Student: The target is an N-acetyltransferase from Coprobacillaceae, and the binder is a 64-residue miniprotein.

Target sequence: MQLKYVNRQVRKEIQAIYEASFPENERVSFSHLLKQARHRNAYFYYALHHHKKVGLIYLIEYQDIVFIFYLAIKEEYRGRGLGSQILKTVLNHYPYHRIILNIEAGDDEEQVKRRDFYLKNGFELADYQTIENKVIYQMLYFQGYVSKKEYFEMVIDYFGQDVFNQYYVTGEDEDE

Starting binder: MSEELLDRLRDMPFSNSPAARATKAALYVAEDYEEDGREFTLEDFAEAYLRALEDGSARYRRRR

Predicted complex (target, then binder):
């Protein structure tokens, strides 16, 4: 399993994987992902397995925190443990960081399978959820707890205050 | 810079070291030059690489 930076040569193919893998209401524009990966603490990788582009992973670094923003395996390659291989590669490369991700909260079969996938890979459920663009997300962490306040600081660093104010629900539920 | 050299840099193993981050930044500048129809030289690579290393150092100021 190799991870390589998304570049101009693969951009169109990786965009197709991204758009097939995430519903529109969970997607940041692909151009924004590329822009931030060029100029900020973001890393946009695609995964190669036996010379095939099988998936993608997007990381945001903030202080000692790494946020796994997107992780997807192309549908035809799912069910082969490739998601775990990508995840382990990243976790092994960040032995001194607290690693977080969020998943859509809910009890349907796919939501439960996704949660169980991360729990099996050593993540733990945080004690908070967030509402982002009208979607409820459950936070998970590995190698150290990350508070909601720290998560929001990272979001503001990545998106800016105006985008944060527009799409992230704050108030008494957001304070820690 | 030759396309062969650029391809070798693109194929480097996964890493988050300062050198790997600077290489990433310089390779993205190469893409910008290509879009603009500009020649990307070794000097351009070195300048972009060094600028990325400096920007990495400046990030520590935001943590205060």
């Amino acid at each position: 399993m190799q991870l390589k930076y998304v570049n101009r040569q693969v951009r169109k193919e990786i965009q197709a994987i991204y758009e097939a893998s995430f519903p529109e209401n969970e997607r940041v524009s692909f151009s924004h992902l590329l822009k931030q990966a060029r100029h900020r603490n973001a890393y946009f990788y695609y995964a190669l397995h036996h010379h095939k582009k099988v998936g993608l992973i997007y990381l945001i670094e903030y202080q000692d925190i790494v946020f796994i923003f997107y992780l997807a395996i192309k549908e035809e390659y799912r069910g082969r443990g490739l998601g775990s291989q990508i995840l382990k590669t990243v976790l092994n490369h960040y032995p001194y960081h607290r690693i977080i991700l969020n998943i859509e909260a809910g009890d349907d079969e796919e939501q439960v399978k996704r949660r169980d996938f991360y729990l099996k890979n050593g993540f733990e459920l945080a004690d908070y959820q967030t509402i982002e663009n009208k979607v409820i997300y459950q936070m998970l962490y590995f190698q150290g707890y990350v508070s909601k306040k720290e998560y929001f600081e990272m979001v503001i660093d990545y998106f800016g205050q105006d985008v944060f104010n527009q799409y992230y629900v704050t108030g008494e539920d957001e304070d820690e | 810079m030759s396309e062969e050299l650029l391809d070798r840099l693109r194929d480097m193993p996964f890493s988050n070291s300062p050198a790997a981050r600077a290489t990433k930044a310089a390779l993205y500048v190469a893409e910008d030059y290509e879009e603009d129809g500009r020649e990307f030289t070794l000097e351009d690579f070195a300048e972009a690489y060094l600028r990325a290393l400096e920007d990495g150092s400046a990030r520590y100021r935001r943590r205060r």

What is the site like?

Tutor: It combines positively charged target residues (Lys4, Arg8, Arg38, Arg40) with aromatic ones (Tyr5, Tyr43, Tyr45, His93, Tyr94). The binder initially meets it mainly through its second helix and the preceding loop. All structures and binding effects here are computed, not measured.

Student: With the starting design as the current lead, is E31R harmful or helpful to the complex?

Tutor: Harmful, by prediction. Binder Glu31 lies against target Asn7 and Arg8, hydrogen-bonds to Arg8's backbone and forms a salt bridge with Arg38. The variant has no reliable pose, probably because the swap puts a positive charge beside those arginines.

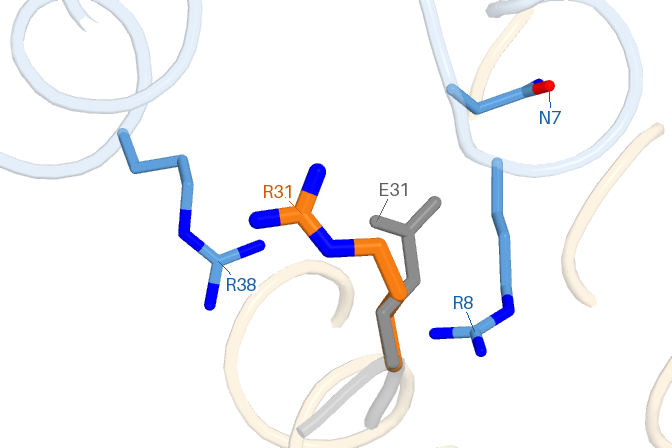
E31R on the earlier pose near target Asn7, Arg8 and Arg38, with the old side chain gray, the new orange and the target's residues blue. Each close-up shows one of several predicted models, with close polar atoms joined by dashes; the description keeps to bonds found in a majority of the models.

Student: How do F14K, N16Y and K24S together alter the interaction?

Tutor: They are predicted to diminish it, leaving the placement uncertain. In the lead, Phe14 rests on target Leu3, Tyr45, Thr89 and His93, and Asn16 on His93 and Tyr94. Lys24 lies along target Tyr5 and Tyr43 to hydrogen-bond with the backbone of Ala37 and Ala42. Serine lacks that reach, but any of the swaps could be responsible.

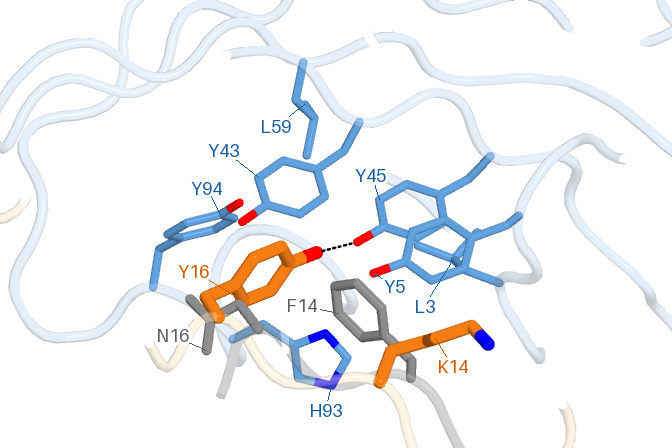
F14K and N16Y near target Leu3, Tyr45, His93 and Tyr94.

Student: Does the Y28H, D32A variant outperform the current lead?

Tutor: No, it is predicted to underperform, with no dependable pose. Binder Tyr28 leans on target Arg38 and hydrogen-bonds to Val6's backbone, while Asp32 pairs with Arg38's charge. A smaller ring and a missing acid may both loosen the hold on that arginine.

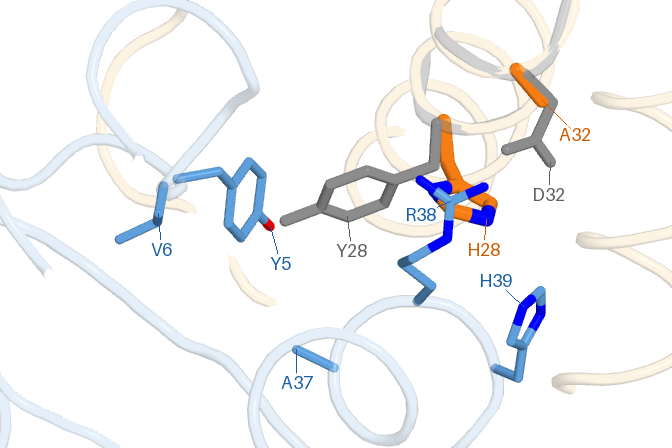
Y28H and D32A on the earlier pose near target Val6, Ala37 and Arg38.

Student: Is R59N a stronger or weaker binder?

Tutor: Neither; it is computed to be about on par, so the lead stays. Arg59, in the third helix, hydrogen-bonds to target Asn41, whereas asparagine makes no lasting contact. Binder Glu35 also stops packing against target Arg8. Those contacts appear dispensable.

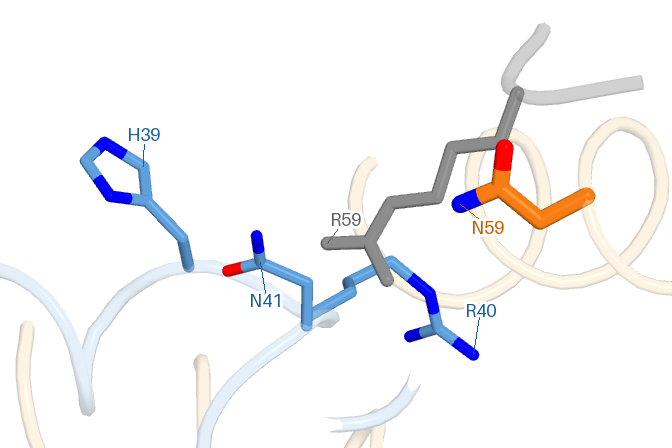
R59N near target His39, Arg40 and Asn41.

Student: Are R62F and R63F harmful or helpful?

Tutor: Roughly neutral in the prediction, and neither is kept. In the binder's tail, position 62 stays clear of the target with either residue. Phe63 settles against target Gln63, which the arginine only grazes, but binder Arg59 loses its hydrogen bond to Asn41.

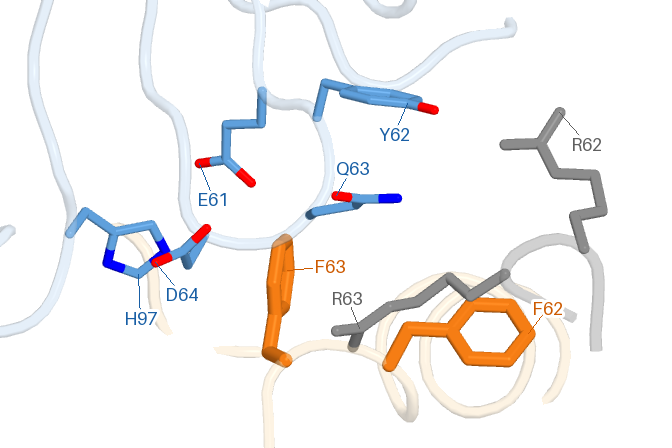
R62F and R63F near target Tyr62, Gln63 and Asp64, with the old binder laid onto the new pose.

Student: What do F14M, D32S and R62V do to the interaction?

Tutor: They diminish it in the model, and no clear pose emerges. Arg62 has no stable contact to lose, so suspicion falls on exchanging Phe14's ring for a flexible chain, or removing the charge Asp32 offers target Arg38.

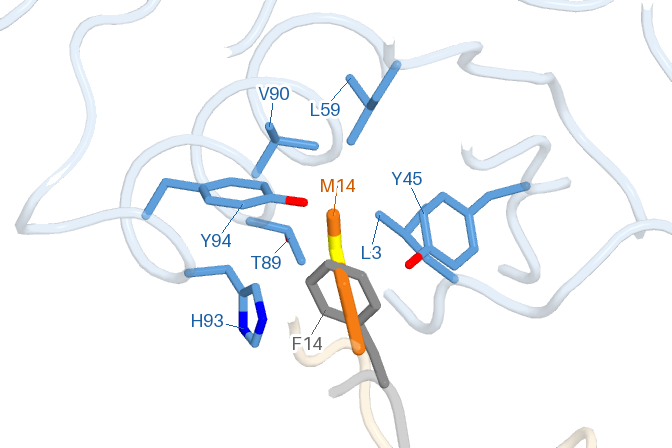
F14M near target Leu3, Tyr45, Thr89 and His93.

Student: Does combining R10K, Y28R and R59L beat the lead?

Tutor: No, predicted binding is worse and the pose unresolved. Binder Arg10 only brushes target Asn7 and Gln9, and Arg59's contact already looks expendable. Replacing Tyr28 with a positive charge beside target Arg38 is a plausible cause, though not isolated.

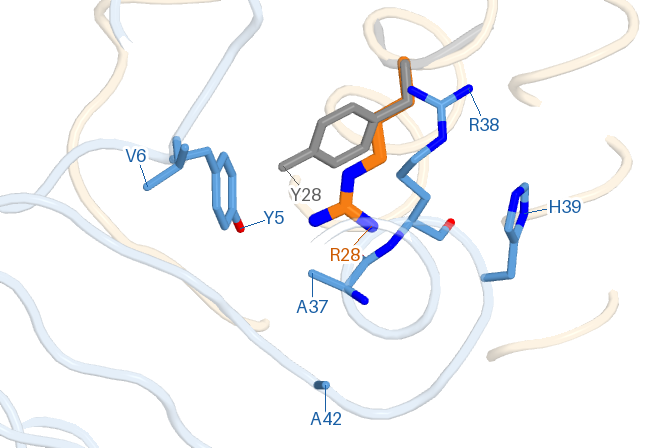
Y28R on the earlier pose near target Val6, Ala37 and Arg38.

Student: Is the D11V, K24H, E35Y variant stronger or weaker?

Tutor: Much stronger, by prediction, and it becomes the current lead. Val11 trades a salt bridge with target Lys4 for packing on Gln2 and Lys4. His24 stays against target Tyr5 and Tyr43 without lysine's backbone hydrogen bonds, and Tyr35 rests on Arg8 without glutamate's salt bridge.

The pose also shifts. Binder Asp7 now pairs with target Lys4, and Arg10 packs on Asn7 and bonds backbone to backbone with Tyr5, while Phe14 leaves Leu3 and Tyr45 and largely lets go of His93. The gain may come from this new seating; no single swap can take the credit.

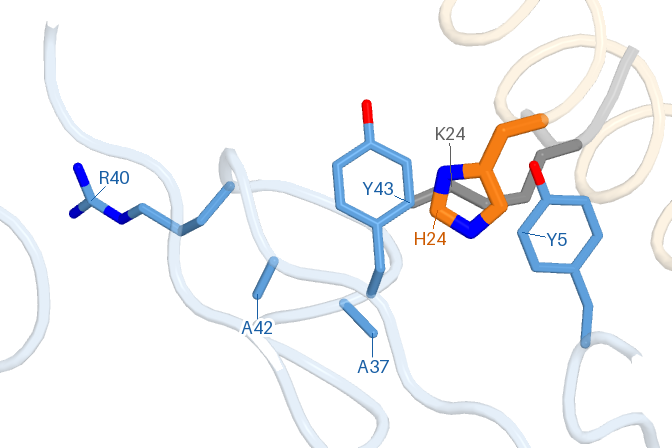
K24H near target Tyr5, Ala37, Ala42 and Tyr43.

Student: Do D7Q and H24M harm or help the complex?

Tutor: They are predicted to harm it greatly, and the pose moves. Gln7 hydrogen-bonds to target Lys4 and Gln9 in place of Asp7's salt bridge, while Met24 touches the same tyrosines as histidine. The lost charge pair may matter, as may position 24's lost polarity.

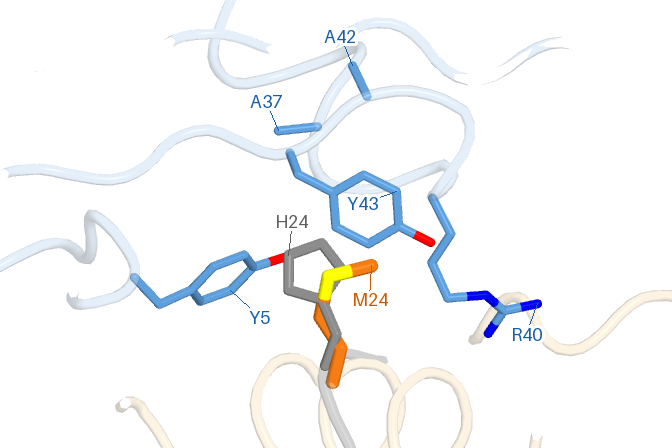
H24M near target Tyr5 and Tyr43.

Student: How do D7Y, P13T and H24F change the interaction?

Tutor: The computed interaction is greatly diminished, with no trustworthy placement. Again the acid facing target Lys4 goes and position 24 turns nonpolar. Binder Pro13, which lies against target His93 and hydrogen-bonds to it through the backbone, also gives way to a less rigid residue.

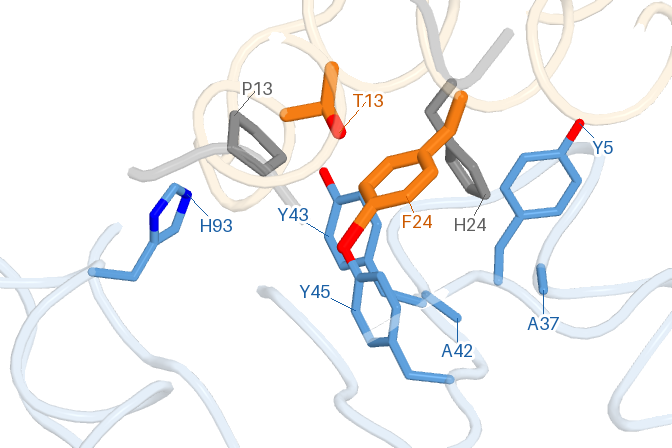
H24F and P13T near target Tyr5, Tyr43, Tyr45 and His93.

Student: Does the R10K, D32L, Y60F variant outperform the lead?

Tutor: No, it is expected to bind far worse, and its pose is undetermined. Binder Tyr60 has no persistent contact, but Arg10 sits against target Tyr5 and Asn7, and leucine cannot replace Asp32's salt bridge with Arg38. Either of those changes could explain it.

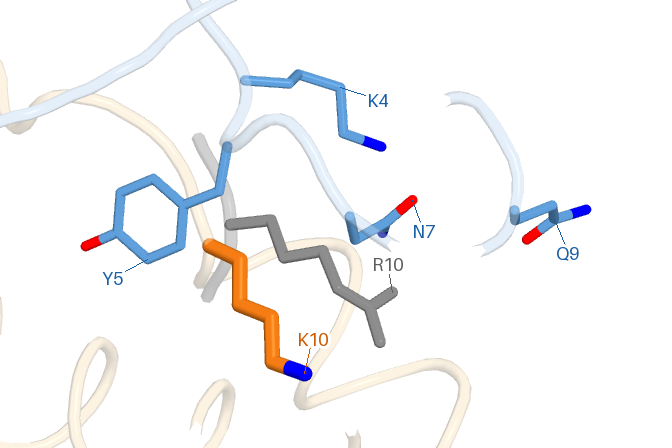
R10K near target Lys4, Tyr5, Asn7 and Gln9.

Student: Is the F14K, Y28I variant stronger or weaker?

Tutor: Stronger in the prediction, making it the current lead. Position 14 now only skims target Asn92 and His93 with either residue, so losing the ring probably costs little in this pose. Ile28 keeps tyrosine's contact with target Arg38 but not Ala37, and binder Glu31 regains its salt bridge to Arg38. That may contribute, though the swaps cannot be separated.

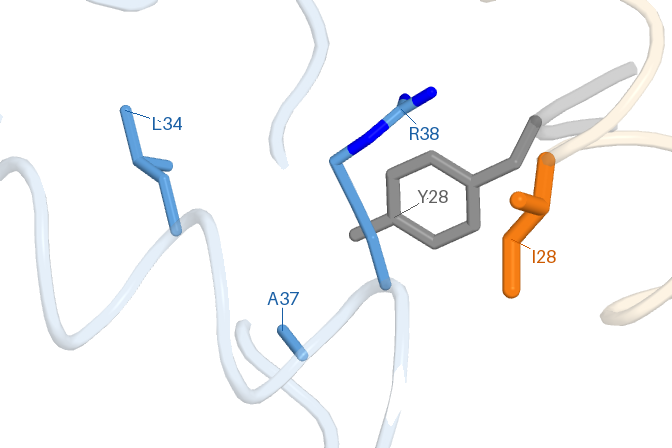
Y28I near target Leu34, Ala37 and Arg38.

Student: Are R10Y, P13E and E34L harmful or helpful?

Tutor: Very harmful, by prediction, with no credible pose. In the lead, Arg10 lies along target Tyr5 and Asn7, Pro13 meets His93, and Glu34 hydrogen-bonds to Gln9. Leucine's side chain cannot make that bond, and losing proline may loosen the loop, but the cause remains open.

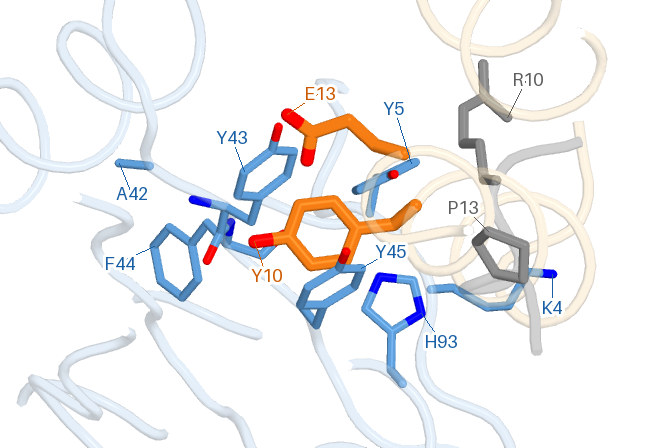
R10Y and P13E on the earlier pose near target Lys4, Tyr5, Tyr45 and His93.

Student: What is the effect of H24K, I28Y and Y49F on the interaction?

Tutor: It is predicted to be enhanced, and this becomes the current lead. Restored Lys24 keeps the packing on target Tyr5 and Tyr43 and recovers the backbone hydrogen bonds to Ala37 and Ala42. Restored Tyr28 covers Ala37 as well as Arg38. Position 49 stays off the interface.

Binder Asn16 exchanges a backbone bond to target His93 for hydrogen bonds to Glu61 and Tyr94 and packing on Tyr43, while Arg10 and Pro13 lose some packing. The earlier gains, then, may not have depended on His24 or Ile28.

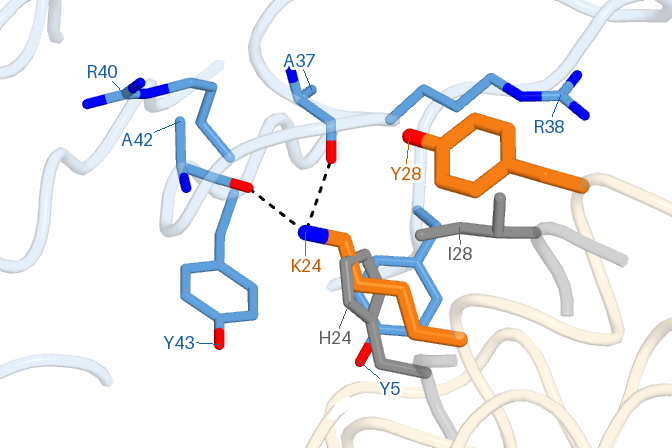
H24K and I28Y near target Tyr5, Ala37, Arg38, Ala42 and Tyr43.

Student: Does R59P improve on the lead?

Tutor: No, its modelled binding is far worse. Neither residue holds onto the target here, yet binder Asn16 loses its packing on target Tyr43 and its bond to Tyr94. Since asparagine is tolerated at 59 in the starting design, the likely problem is proline distorting the third helix.

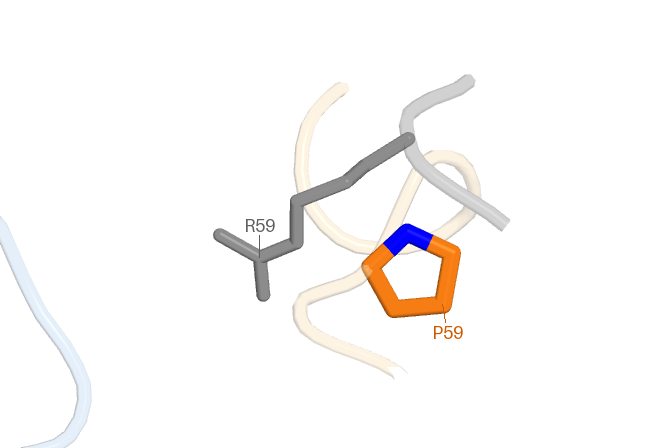
R59P with the old binder laid onto the new pose and no target residue close enough to draw.

Student: Is R21L a stronger or weaker binder?

Tutor: Stronger, by prediction, and it becomes the current lead. In the second helix, Arg21 hydrogen-bonds to target Tyr43 and forms a salt bridge with Glu61; leucine instead packs on Tyr43 and Arg40. New hydrogen bonds join binder Asn16 to Tyr43, Lys24 to the target's His39 backbone and Tyr28 to its Ala37 backbone. A compact, uncharged side chain beside Arg40 probably lets the helix sit better.

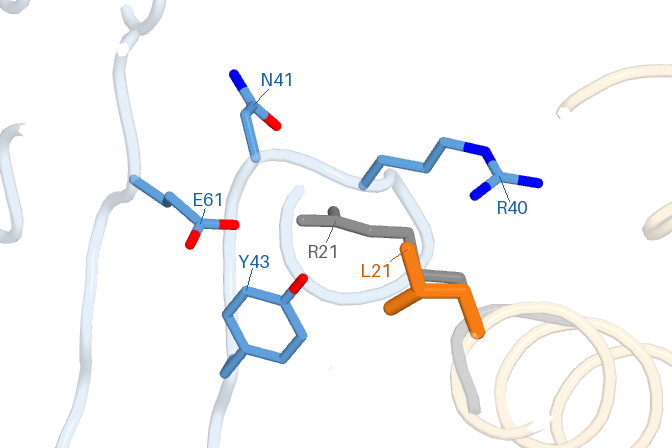
R21L near target Arg40, Asn41, Tyr43 and Glu61.

Student: Do R10K, Y28A and E31V harm or help?

Tutor: The predicted harm is large, and no convincing pose remains. Alanine removes the ring covering target Ala37 and Arg38, and valine removes the Glu31 side chain that bonds to Arg8's backbone. Lysine again replaces Arg10 beside target Asn7, but always in company, so its own cost is unknown.

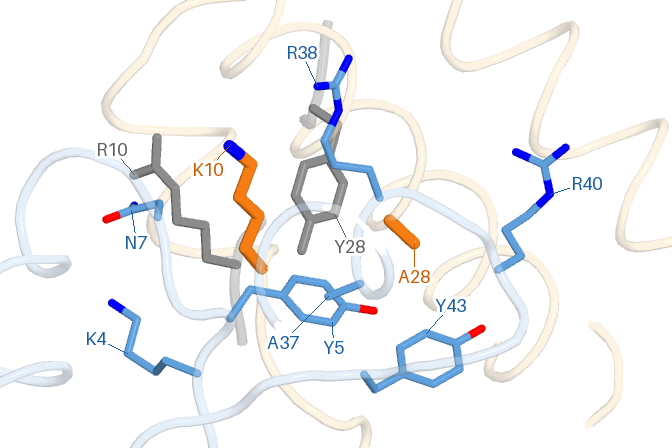
R10K and Y28A near target Tyr5, Asn7, Ala37 and Arg38.

Student: How do R10Y, N16P and Y28F alter the interaction?

Tutor: They diminish it greatly in the prediction. Tyr10 keeps the backbone bond to target Tyr5 and adds packing there. Pro16, however, merely rests on target His93 and Tyr94, without asparagine's hydrogen bonds to them and Tyr43. Phe28 keeps target Arg38 but, lacking a hydroxyl, loses the bond to Ala37. Binder Leu21 leaves Tyr43, Tyr60 leaves Arg40, and Arg59 approaches Arg40's like charge. The lost hydrogen bonds are a plausible cause.

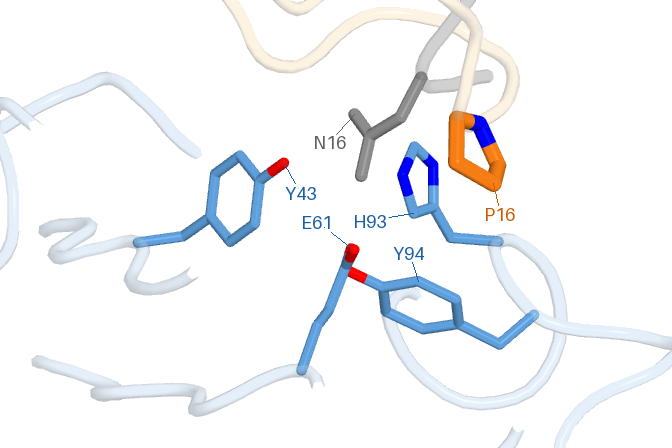
N16P near target Tyr43, Glu61, His93 and Tyr94.

Student: Which design is best overall?

Tutor: The lead established by R21L, which carries D11V, F14K, R21L, E35Y and Y49F relative to the start. It is predicted to bind far better than the starting design, with a confidently modelled interface.

Final binder: MSEELLDRLRVMPKSNSPAALATKAALYVAEDYEYDGREFTLEDFAEAFLRALEDGSARYRRRR

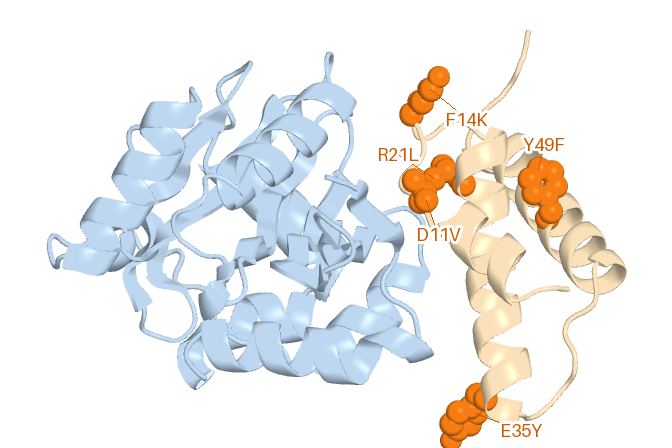
The final complex, with the target pale blue, the binder pale orange and side chains that differ from the start as orange spheres.

Student: What does this target want from a binder?

Tutor: The predictions favor acids facing its positive residues: Asp7 at target Lys4, Glu31 by Arg8 and Asp32 at Arg38. Along the target's first strand, binder Arg10 and Met12 make backbone bonds to Tyr5 and Leu3, with Val11 packing alongside and Pro13 meeting His93.

Around target Tyr43, they favor a small hydrogen-bonding residue at binder position 16, leucine at 21, and a long lysine at 24 that reaches the target backbone. Tyrosines at 28 and 35 cover target Arg38 and Arg8. Most of these preferences come from grouped swaps, so leucine at 21 is the best-isolated gain.

They argue against positive charge at 31 and proline at 59, and more tentatively against removing the acids at 7 and 32 or the hydrogen-bonding groups at 16 and 24. Aromatic residues in the tail offer no predicted benefit.